A nanobody against a DUF4136 domain

A tryptophan on a loop marks the binding site of this DUF4136 domain-containing protein from Chlorobiaceae. Nearby strands supply leucines, a tyrosine and a proline, making a largely nonpolar surface. The binder is a 125-residue nanobody. All structures and changes in binding described here are computed, and none has been confirmed by measurement.

Target sequence: MPGGWTTFRSLSDSDQAVFREATSQLLGVKYEPLLVRTQVVAGMNYEYYCLAKVVAPKSTWYPVLVQIFKPLQGKAVVKQIIR

Starting nanobody: QVQLVETGGGLVQTGGSLRLSCKASGRTSSIFAMGWFRQAPGKERDFVAKIFVKFDVTTYADSVKGRFTISRDNASNMVYLLMNNLKPEDTAVYYCAAEDFRGVDIDDKDRQNYWGQGTQVTVSS

Here is the predicted structure of the unmutated complex.
């Protein structure tokens, strides 16, 4: 059974590393993670509250949730980006 | 487009308490964080406390942890700083600040912040 989600908090260095690992191949949008919460599974689910900005003239920042799964073994992956 | 108005500053004895208030008005829907900074004479403006509007997550400077509490009223766009056990080194002008994701321009790599005019807090020994 998955554990419950934590409350949102500021990112630790490890939270930053997981975010960068999962998002390193995304292009065209810049993400700035502000807050994170986690859920223990077989691995770890992360949900990041981020500001996002399309890399284009006259773009503006907008909030998104980025959901990432880090397996027990293997690379963290983005599961969903929710606007 | 956002106006921030601080109230509650004043003169207080060492060990005393004050509560600062900040009202945000105008186009506030894109504010994602509010907080407090302070500037003592001859020093740079220093971070004190921040609260994220979404989820009410708080952070504090080490120098104020355990003594100061930031809180927010969701309905009124009010942010409060309860300052307990005040010390002379807390003497400063306290500024309310807001971070707004609509104010960011791609040509500026820095995020736009809004600032109040500041309120003086003086802690006498």
């Amino acid at each position: 059974m998955p554990g419950g989600w934590t409350t949102f908090r500021s990112l630790s260095d490890s939270d930053q590393a997981v975010f960068r690992e999962a998002t390193s191949q995304l292009l065209g949008v810049k993400y700035e993670p502000l807050l994170v919460r986690t859920q223990v599974v077989a691995g770890m689910n992360y949900e990041y509250y981020c500001l996002a900005k399309v890399v284009a003239p006259k773009s503006t920042w907008y909030p998104v949730l980025v959901q990432i799964f880090k397996p027990l073994q293997g690379k963290a992956v983005v599961k969903q980006i929710i606007r | 487009q956002v106006q921030l108005v601080e109230t509650g500053g004043g003169l207080v004895q060492t060990g005393g308490s004050l509560r600062l208030s900040c009202k945000a008005s105008g186009r506030t829907s894109s504010i994602f964080a509010m907080g407090w900074f302070r500037q003592a004479p001859g020093k740079e403006r220093d971070f004190v406390a921040k609260i994220f509007v979404k989820f009410d997550v708080t952070t504090y400077a080490d120098s104020v942890k355990g003594r100061f509490t930031i809180s927010r009223d969701n309905a009124s766009n009010m942010v409060y700083l309860l300052m307990n056990n005040l010390k002379p080194e807390d003497t400063a002008v306290y500024y309310c600040a807001a971070e707004d994701f609509r104010g960011v321009d791609i040509d500026d790599k820095d995020r736009q912040n809004y600032w109040g005019q500041g309120t003086q807090v003086t802690v006498s020994s």

Numbering is sequential along each chain and follows no antibody scheme. At the start, the binder's Phe32, in CDR1, rests on the target's Leu34 and Leu51. In CDR2, Phe52, Lys54, Phe55 and Val57 together cover the target's Phe8, Leu34, Leu35 and Tyr49. In CDR3, Phe101 and Val104 meet that tryptophan, Trp61, while Arg111 forms a salt bridge with the target's Glu32. Each round makes its substitutions in the binder, beginning from the running best.

Problem. For binding to the target, is glutamate in place of Phe55 an upgrade or a downgrade?

Solution. A large predicted downgrade. The binder's phenyl ring lies against the target's Phe8 and Tyr49, whereas the glutamate variant cannot be placed reliably at all. A charged carboxylate is probably a poor stand-in for a ring among aromatic neighbours.

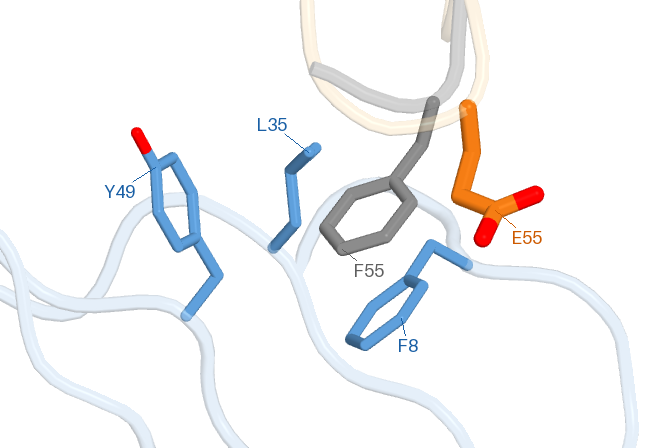
Glutamate in place of Phe55, laid onto the earlier pose, with the old side chain gray, the new one orange and the target's Phe8, Leu35 and Tyr49 blue. In every panel, a dashed line is a polar contact in that particular model; the text counts only contacts that most of the models share.

Problem. Where does histidine in place of Phe52 land relative to the running best?

Solution. Below it, in the prediction. This CDR2 phenylalanine touches the target's Leu34 and Leu35, and histidine keeps only Leu35. In this version of the loop, the smaller, more polar ring may cover the leucines less well.

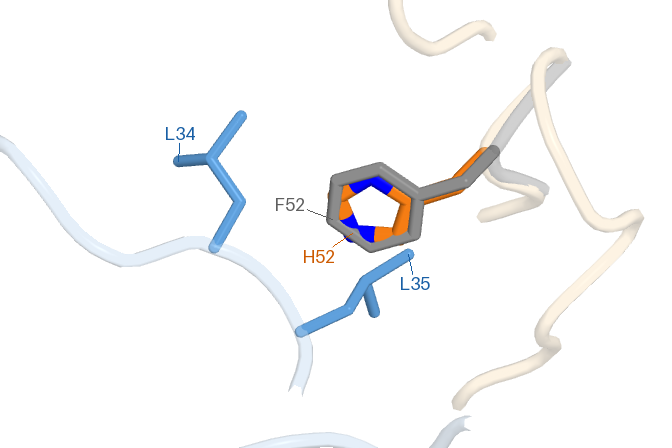
Histidine in place of Phe52, beside the target's Leu34 and Leu35.

Problem. Would you expect tryptophan in place of Phe101 to help this binder engage the target?

Solution. No, modelled engagement is about the same. Either CDR3 ring sits on the target's Leu51, Trp61 and Pro63, so the extra bulk seems to fit without finding anything new. The starting design remains the running best.

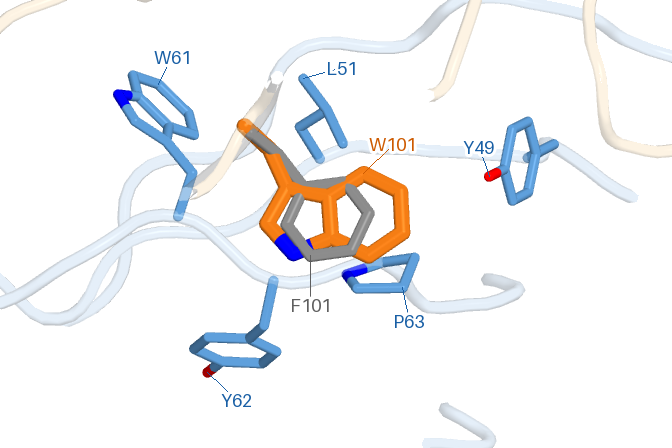
Tryptophan in place of Phe101, with the target's Leu51, Trp61 and Pro63.

Problem. Does isoleucine in place of Val57 leave the target bound more firmly than the running best does?

Solution. Yes, more firmly, by prediction. Valine touches the target's Phe8 and Leu35, while isoleucine keeps Phe8 and trades Leu35 for Tyr49. One more carbon on the same branched shape plausibly helps it span the aromatic rings. Ile57 is carried forward.

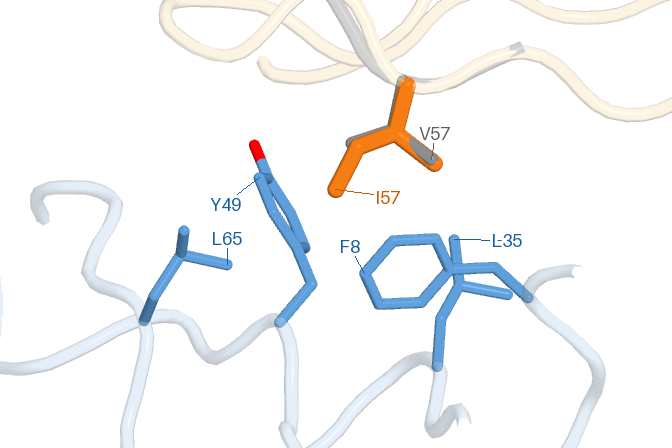
Isoleucine in place of Val57, the old binder laid onto the new pose, with the target's Phe8, Leu35 and Tyr49.

Problem. Is it true that threonine in place of Phe52 would leave binding unaffected?

Solution. No, binding is predicted to drop. With Ile57 present, the binder's Phe52 lies on the target's Leu35 and Tyr49. Threonine reaches only Tyr49, and the backbone of the binder's Val53 loses its hydrogen bond to that tyrosine. These losses may matter here because nothing makes up for them.

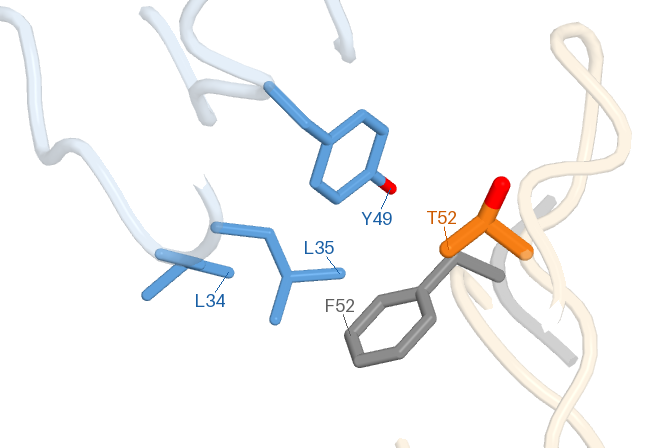
Threonine in place of Phe52, near the target's Leu34, Leu35 and Tyr49.

Problem. Are tyrosine in place of Thr59, phenylalanine in place of Ile106 and methionine in place of Arg111 together an upgrade?

Solution. No, they are a large computed downgrade. In CDR2, Thr59 rests on the target's Leu35, but tyrosine only grazes Phe8. In CDR3, Phe106 finds the target's Val55 where isoleucine has no lasting partner, and position 111 just brushes the target's Leu34 either way. No single substitution can be blamed.

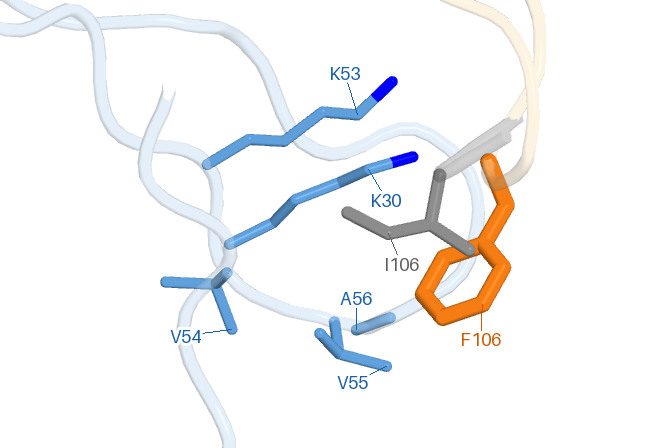
Phenylalanine in place of Ile106, near the target's Lys53, Val54 and Val55.

Problem. Is the variant with aspartate in place of Phe52, threonine in place of Val53 and isoleucine in place of Phe101 an upgrade or a downgrade?

Solution. A predicted upgrade, and all three are carried forward. Asp52 keeps the target's Tyr49 but leaves Leu35, Thr53 lacks valine's backbone hydrogen bond to Tyr49, and Ile101 sits on the target's Leu51 and Trp61 as the ring does. Elsewhere, the binder's Phe32 leaves Leu34, and its Lys54 loses a hydrogen bond to the backbone of the target's Arg83. In return, the binder's Thr59 gains Phe8 and its Ile106 gains Leu51. Smaller side chains may let the loops settle more favorably, but the credit belongs to the set.

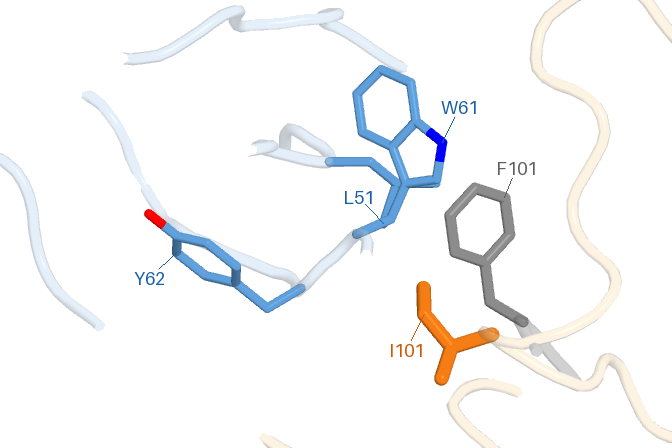
Isoleucine in place of Phe101, the old binder laid onto the new pose, with the target's Leu51, Trp61 and Tyr62.

Problem. Where does tyrosine in place of Asp52 land relative to the running best?

Solution. Below it, as modelled. Tyrosine adds the target's Leu35 to aspartate's contact with Tyr49, but the binder's Thr59 comes off Phe8 and its Ile106 off Leu51. A ring here seems to undo the fit farther away, outweighing its local gain.

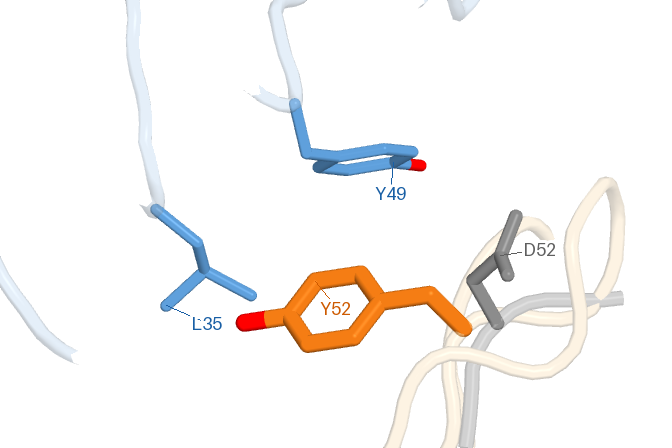
Tyrosine in place of Asp52, with the target's Leu35 and Tyr49.

Problem. Would you expect leucine in place of Phe32 to help engagement?

Solution. No, it is expected to hinder it. In CDR1, leucine keeps phenylalanine's contact with the target's Leu51 and adds Pro63, while the binder's Thr59 loses Phe8. The flat ring may seat the binder better, though the local contacts do not show why.

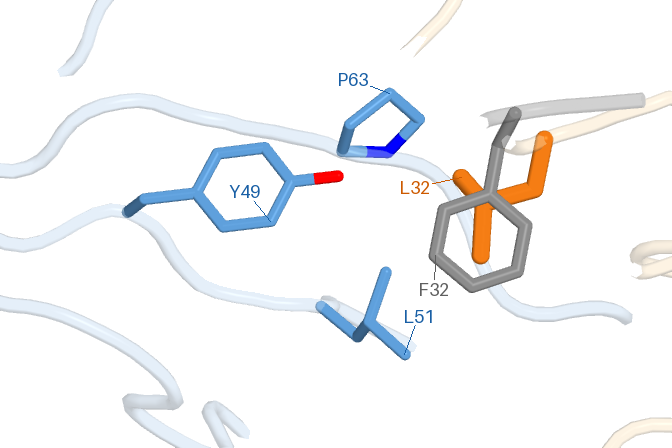
Leucine in place of Phe32, with the target's Tyr49, Leu51 and Pro63.

Problem. With phenylalanine in place of Asp52, valine in place of Ile57 and phenylalanine in place of Ile101, is the target bound more firmly?

Solution. No, far less firmly, in the prediction. These are the starting residues, and the binder shifts as their old contacts return: Phe52 moves from the target's Tyr49 to Leu34 and Leu35, Val57 trades Tyr49 for Leu35, Phe101 adds Pro63, and Arg111 pairs with Glu32 again. Meanwhile the binder's Phe55 leaves Pro63, Thr59 leaves Phe8 and Ile106 leaves Leu51. Thr53, the only substitution left, evidently cannot sustain the gain alone.

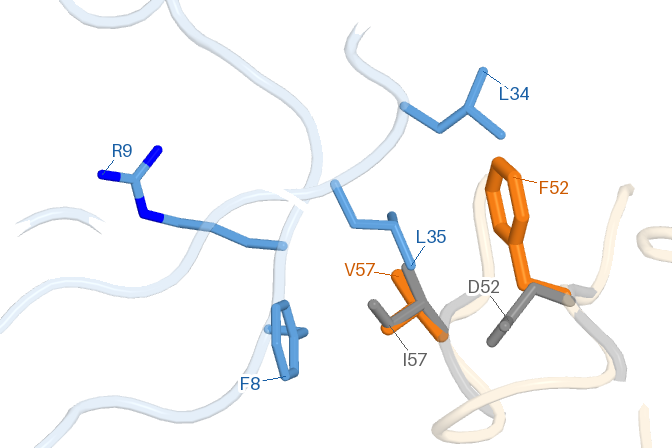
Valine in place of Ile57 and phenylalanine in place of Asp52, the old binder laid onto the new pose, with the target's Phe8, Leu34 and Leu35.

Problem. Is it true that tyrosine in place of Phe55, isoleucine in place of Val104 and tyrosine in place of Ile106 would leave binding unaffected?

Solution. No, computed binding drops. In the running best, Phe55 nestles among the target's Tyr49, Pro63, Val64, Leu65, Ile82 and Arg83. Tyrosine gives up packing on the last two but hydrogen bonds to the backbone of Pro63 and Ile82. Ile104, like valine, touches the target's Leu51 and Trp61. Tyr106 loses isoleucine's hold on Glu32, Leu51 and Trp61, and the binder's Ile101 also leaves Leu51. Looser CDR3 packing is a plausible cause.

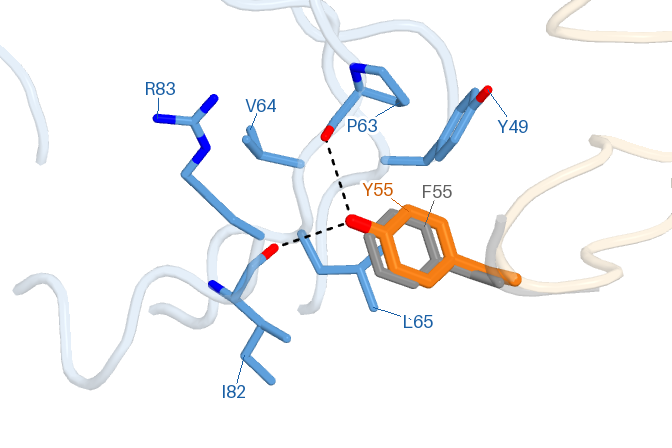
Tyrosine in place of Phe55, among the target's Tyr49, Pro63, Leu65 and Ile82.

Problem. Are leucine in place of Asp52, tyrosine in place of Thr58 and asparagine in place of Ile106 an upgrade over the running best?

Solution. No, they are predicted to be a large downgrade. Leu52 adds the target's Leu35 to Tyr49, Tyr58 loses threonine's faint touch on Phe8, and Asn106 keeps none of isoleucine's contacts. The binder's Ile101 gains the target's Tyr62, and its Asp105 gains a salt bridge to the target's Lys53 and a hydrogen bond to Trp61. Such exposed polar links may not repay lost nonpolar packing, though the substitutions cannot be separated.

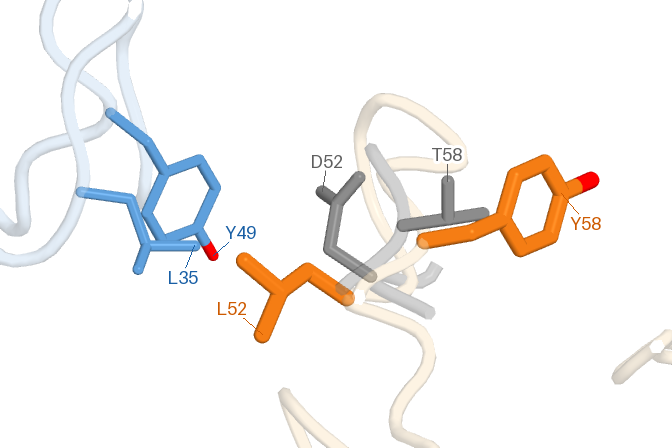
Leucine in place of Asp52 and tyrosine in place of Thr58, with the target's Leu35 and Tyr49.

Problem. Is lysine in place of Ile101 an upgrade or a downgrade?

Solution. A large downgrade, by prediction. Lysine keeps the target's Trp61 but drops Leu51, and the binder's Thr59 loses Phe8. Phenylalanine, tryptophan and isoleucine all reach Leu51 from here, which suggests that this patch wants nonpolar bulk and tolerates a positive charge poorly.

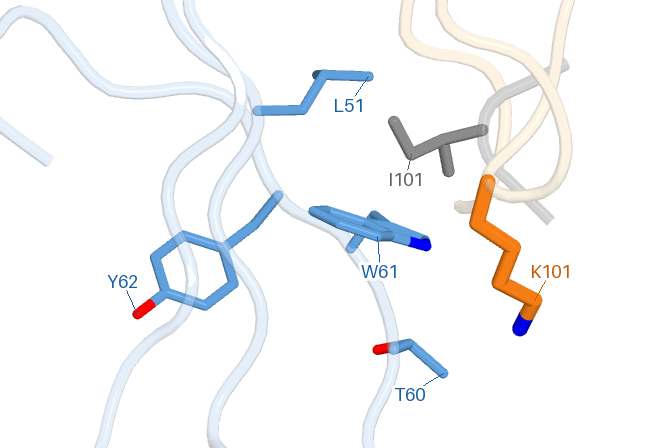
Lysine in place of Ile101, with the target's Leu51 and Trp61.

Problem. Where does leucine in place of Phe55 land relative to the running best?

Solution. Far below it, as computed. The ring fills the space lined by the target's Tyr49, Pro63, Leu65 and their neighbours, while the leucine variant finds no dependable pose. Being hydrophobic is apparently not enough, and a ring's length and flatness probably matter.

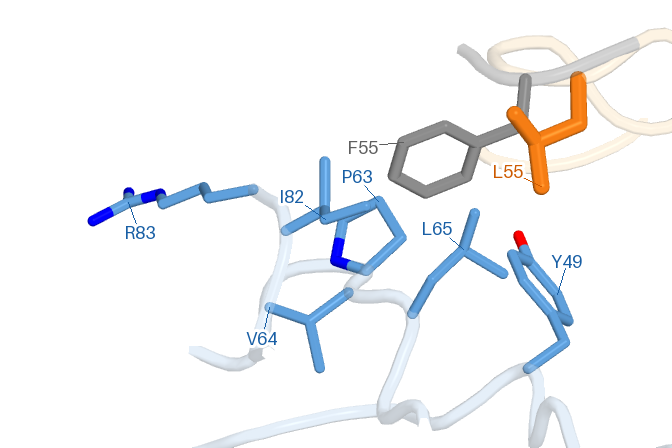
Leucine in place of Phe55, among the target's Tyr49, Pro63, Leu65 and Ile82.

Problem. Would you expect tyrosine in place of Lys54 to help engagement?

Solution. No, it is predicted to hinder it greatly. Both side chains touch the target's Pro63 from CDR2, so the contacts leave this result unexplained.

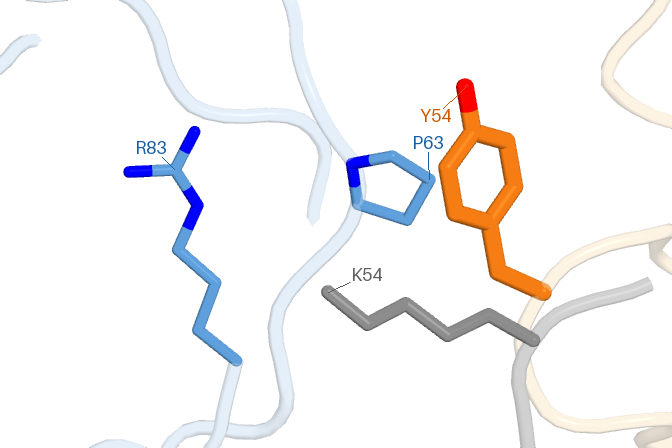
Tyrosine in place of Lys54, beside the target's Pro63 and Arg83.

Problem. Does tyrosine in place of Phe55, on its own, leave the target bound more firmly?

Solution. No, about as firmly, in the model. The ring again trades packing on the target's Ile82 and Arg83 for hydrogen bonds to the backbone of Pro63 and Ile82, and the binder's Ile101 picks up Tyr62. The exchange seems even, and the running best keeps Phe55. This suggests that the earlier drop with Tyr55 stems from the accompanying substitutions at 104 or 106.

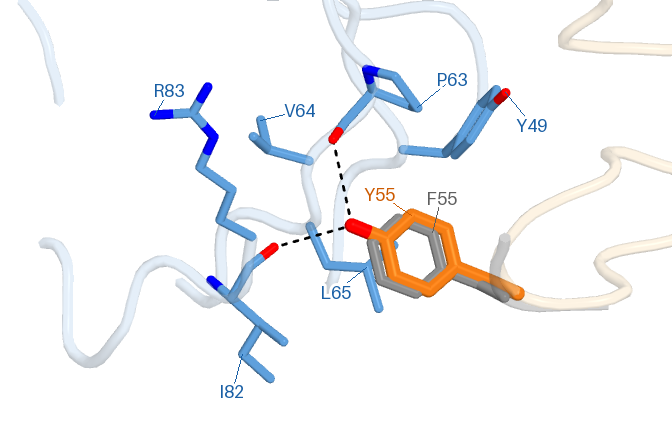
Tyrosine in place of Phe55, with the target's Tyr49, Pro63, Ile82 and Arg83.

Problem. Is it true that lysine in place of Asp52, leucine in place of Ile57 and asparagine in place of Arg111 would leave binding unaffected?

Solution. No, predicted binding falls sharply. Asp52 and Ile57 both lean on the target's Tyr49, Ile57 also meets Phe8, and Arg111 hardly reaches Leu34. The variant has no trustworthy placement to compare. Reversing a charge and moving a branch point beside Tyr49 could each contribute.

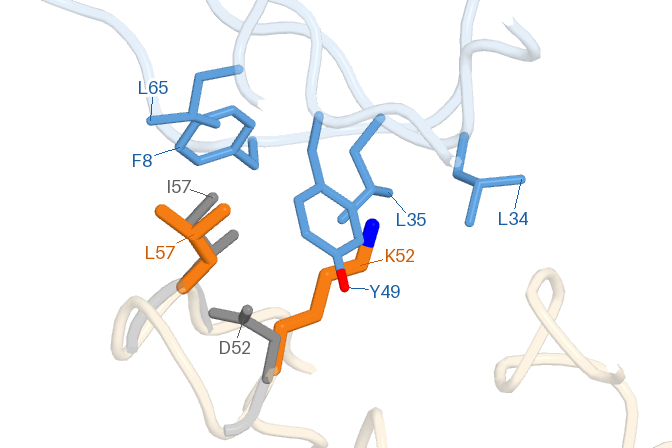
Leucine in place of Ile57 and lysine in place of Asp52, laid onto the earlier pose, with the target's Phe8, Leu35 and Tyr49.

Problem. Are leucine in place of Phe32, methionine in place of Ile57 and tryptophan in place of Thr59 an upgrade?

Solution. No, they are a modelled downgrade. Leu32 adds the target's Trp61 and Tyr62, Met57 adds Leu35, and Trp59 trades Phe8 for Tyr49. Hydrogen bonds form from the binder's Asp52 to Tyr49, its Lys54 to the Arg83 backbone and its Gly103 backbone to Trp61, but its Ile101 leaves Leu51. Leu32 is unfavorable alone and may be part of the cost.

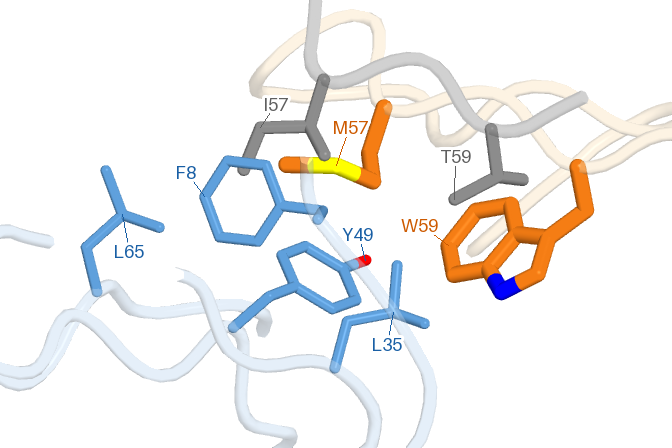
Methionine in place of Ile57 and tryptophan in place of Thr59, with the target's Phe8, Leu35 and Tyr49.

Problem. Is the variant with phenylalanine in place of Asp52, methionine in place of Phe55 and tryptophan in place of Ile57 an upgrade or a downgrade?

Solution. A large predicted downgrade. All three original side chains touch the target's Tyr49, and without them the model cannot settle on a pose. This fits a need for a ring at 55, although crowding at 52 and 57 may also contribute.

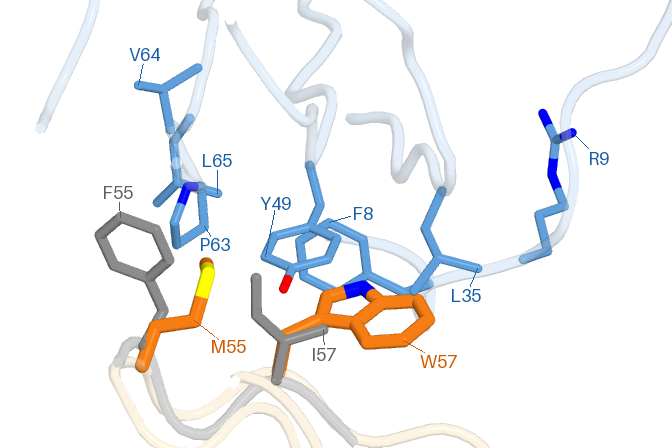
Methionine in place of Phe55 and tryptophan in place of Ile57, laid onto the earlier pose, with the target's Phe8, Tyr49, Pro63 and Leu65.

The best design overall comes from the seventh round and carries Asp52, Thr53, Ile57 and Ile101. It is predicted to bind far better than the start, and its interface is modelled with confidence.

Final nanobody: QVQLVETGGGLVQTGGSLRLSCKASGRTSSIFAMGWFRQAPGKERDFVAKIDTKFDITTYADSVKGRFTISRDNASNMVYLLMNNLKPEDTAVYYCAAEDIRGVDIDDKDRQNYWGQGTQVTVSS

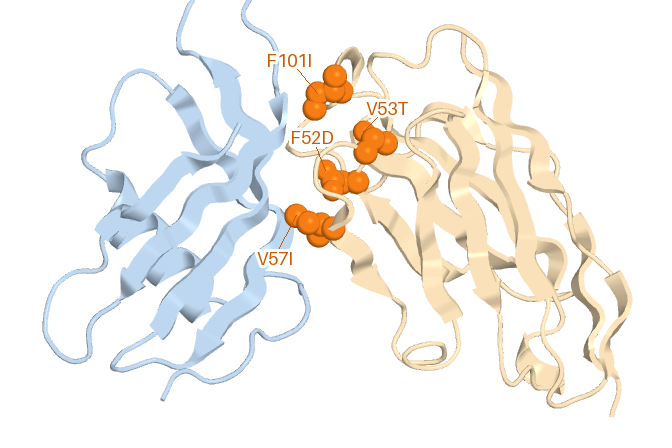
The final complex, with the target pale blue, the binder pale orange and the side chains that differ from the start as orange spheres.

For this target, the predictions favor an aromatic ring at binder position 55, phenylalanine or tyrosine, set among the target's Tyr49, Pro63, Leu65 and Ile82. Beside it they favor isoleucine over valine at 57, spanning the target's Phe8 and Tyr49. The target's Leu51 and Trp61 form a second anchor, covered by the binder's nonpolar Ile101, Val104 and Ile106, with Phe32 also on Leu51. The binder's Lys54 and Thr59 are worth keeping. Position 52 depends on context: phenylalanine beats histidine and threonine early on, but aspartate beats tyrosine once Thr53 and Ile101 are present.

The predictions argue against a nonaromatic residue at 55, lysine at 101, tyrosine at 54 and leucine at 32, and every combination that replaces Ile106 fares worse. They also discourage adding bulk or polar links at the expense of existing packing on the target's Phe8 and Leu51.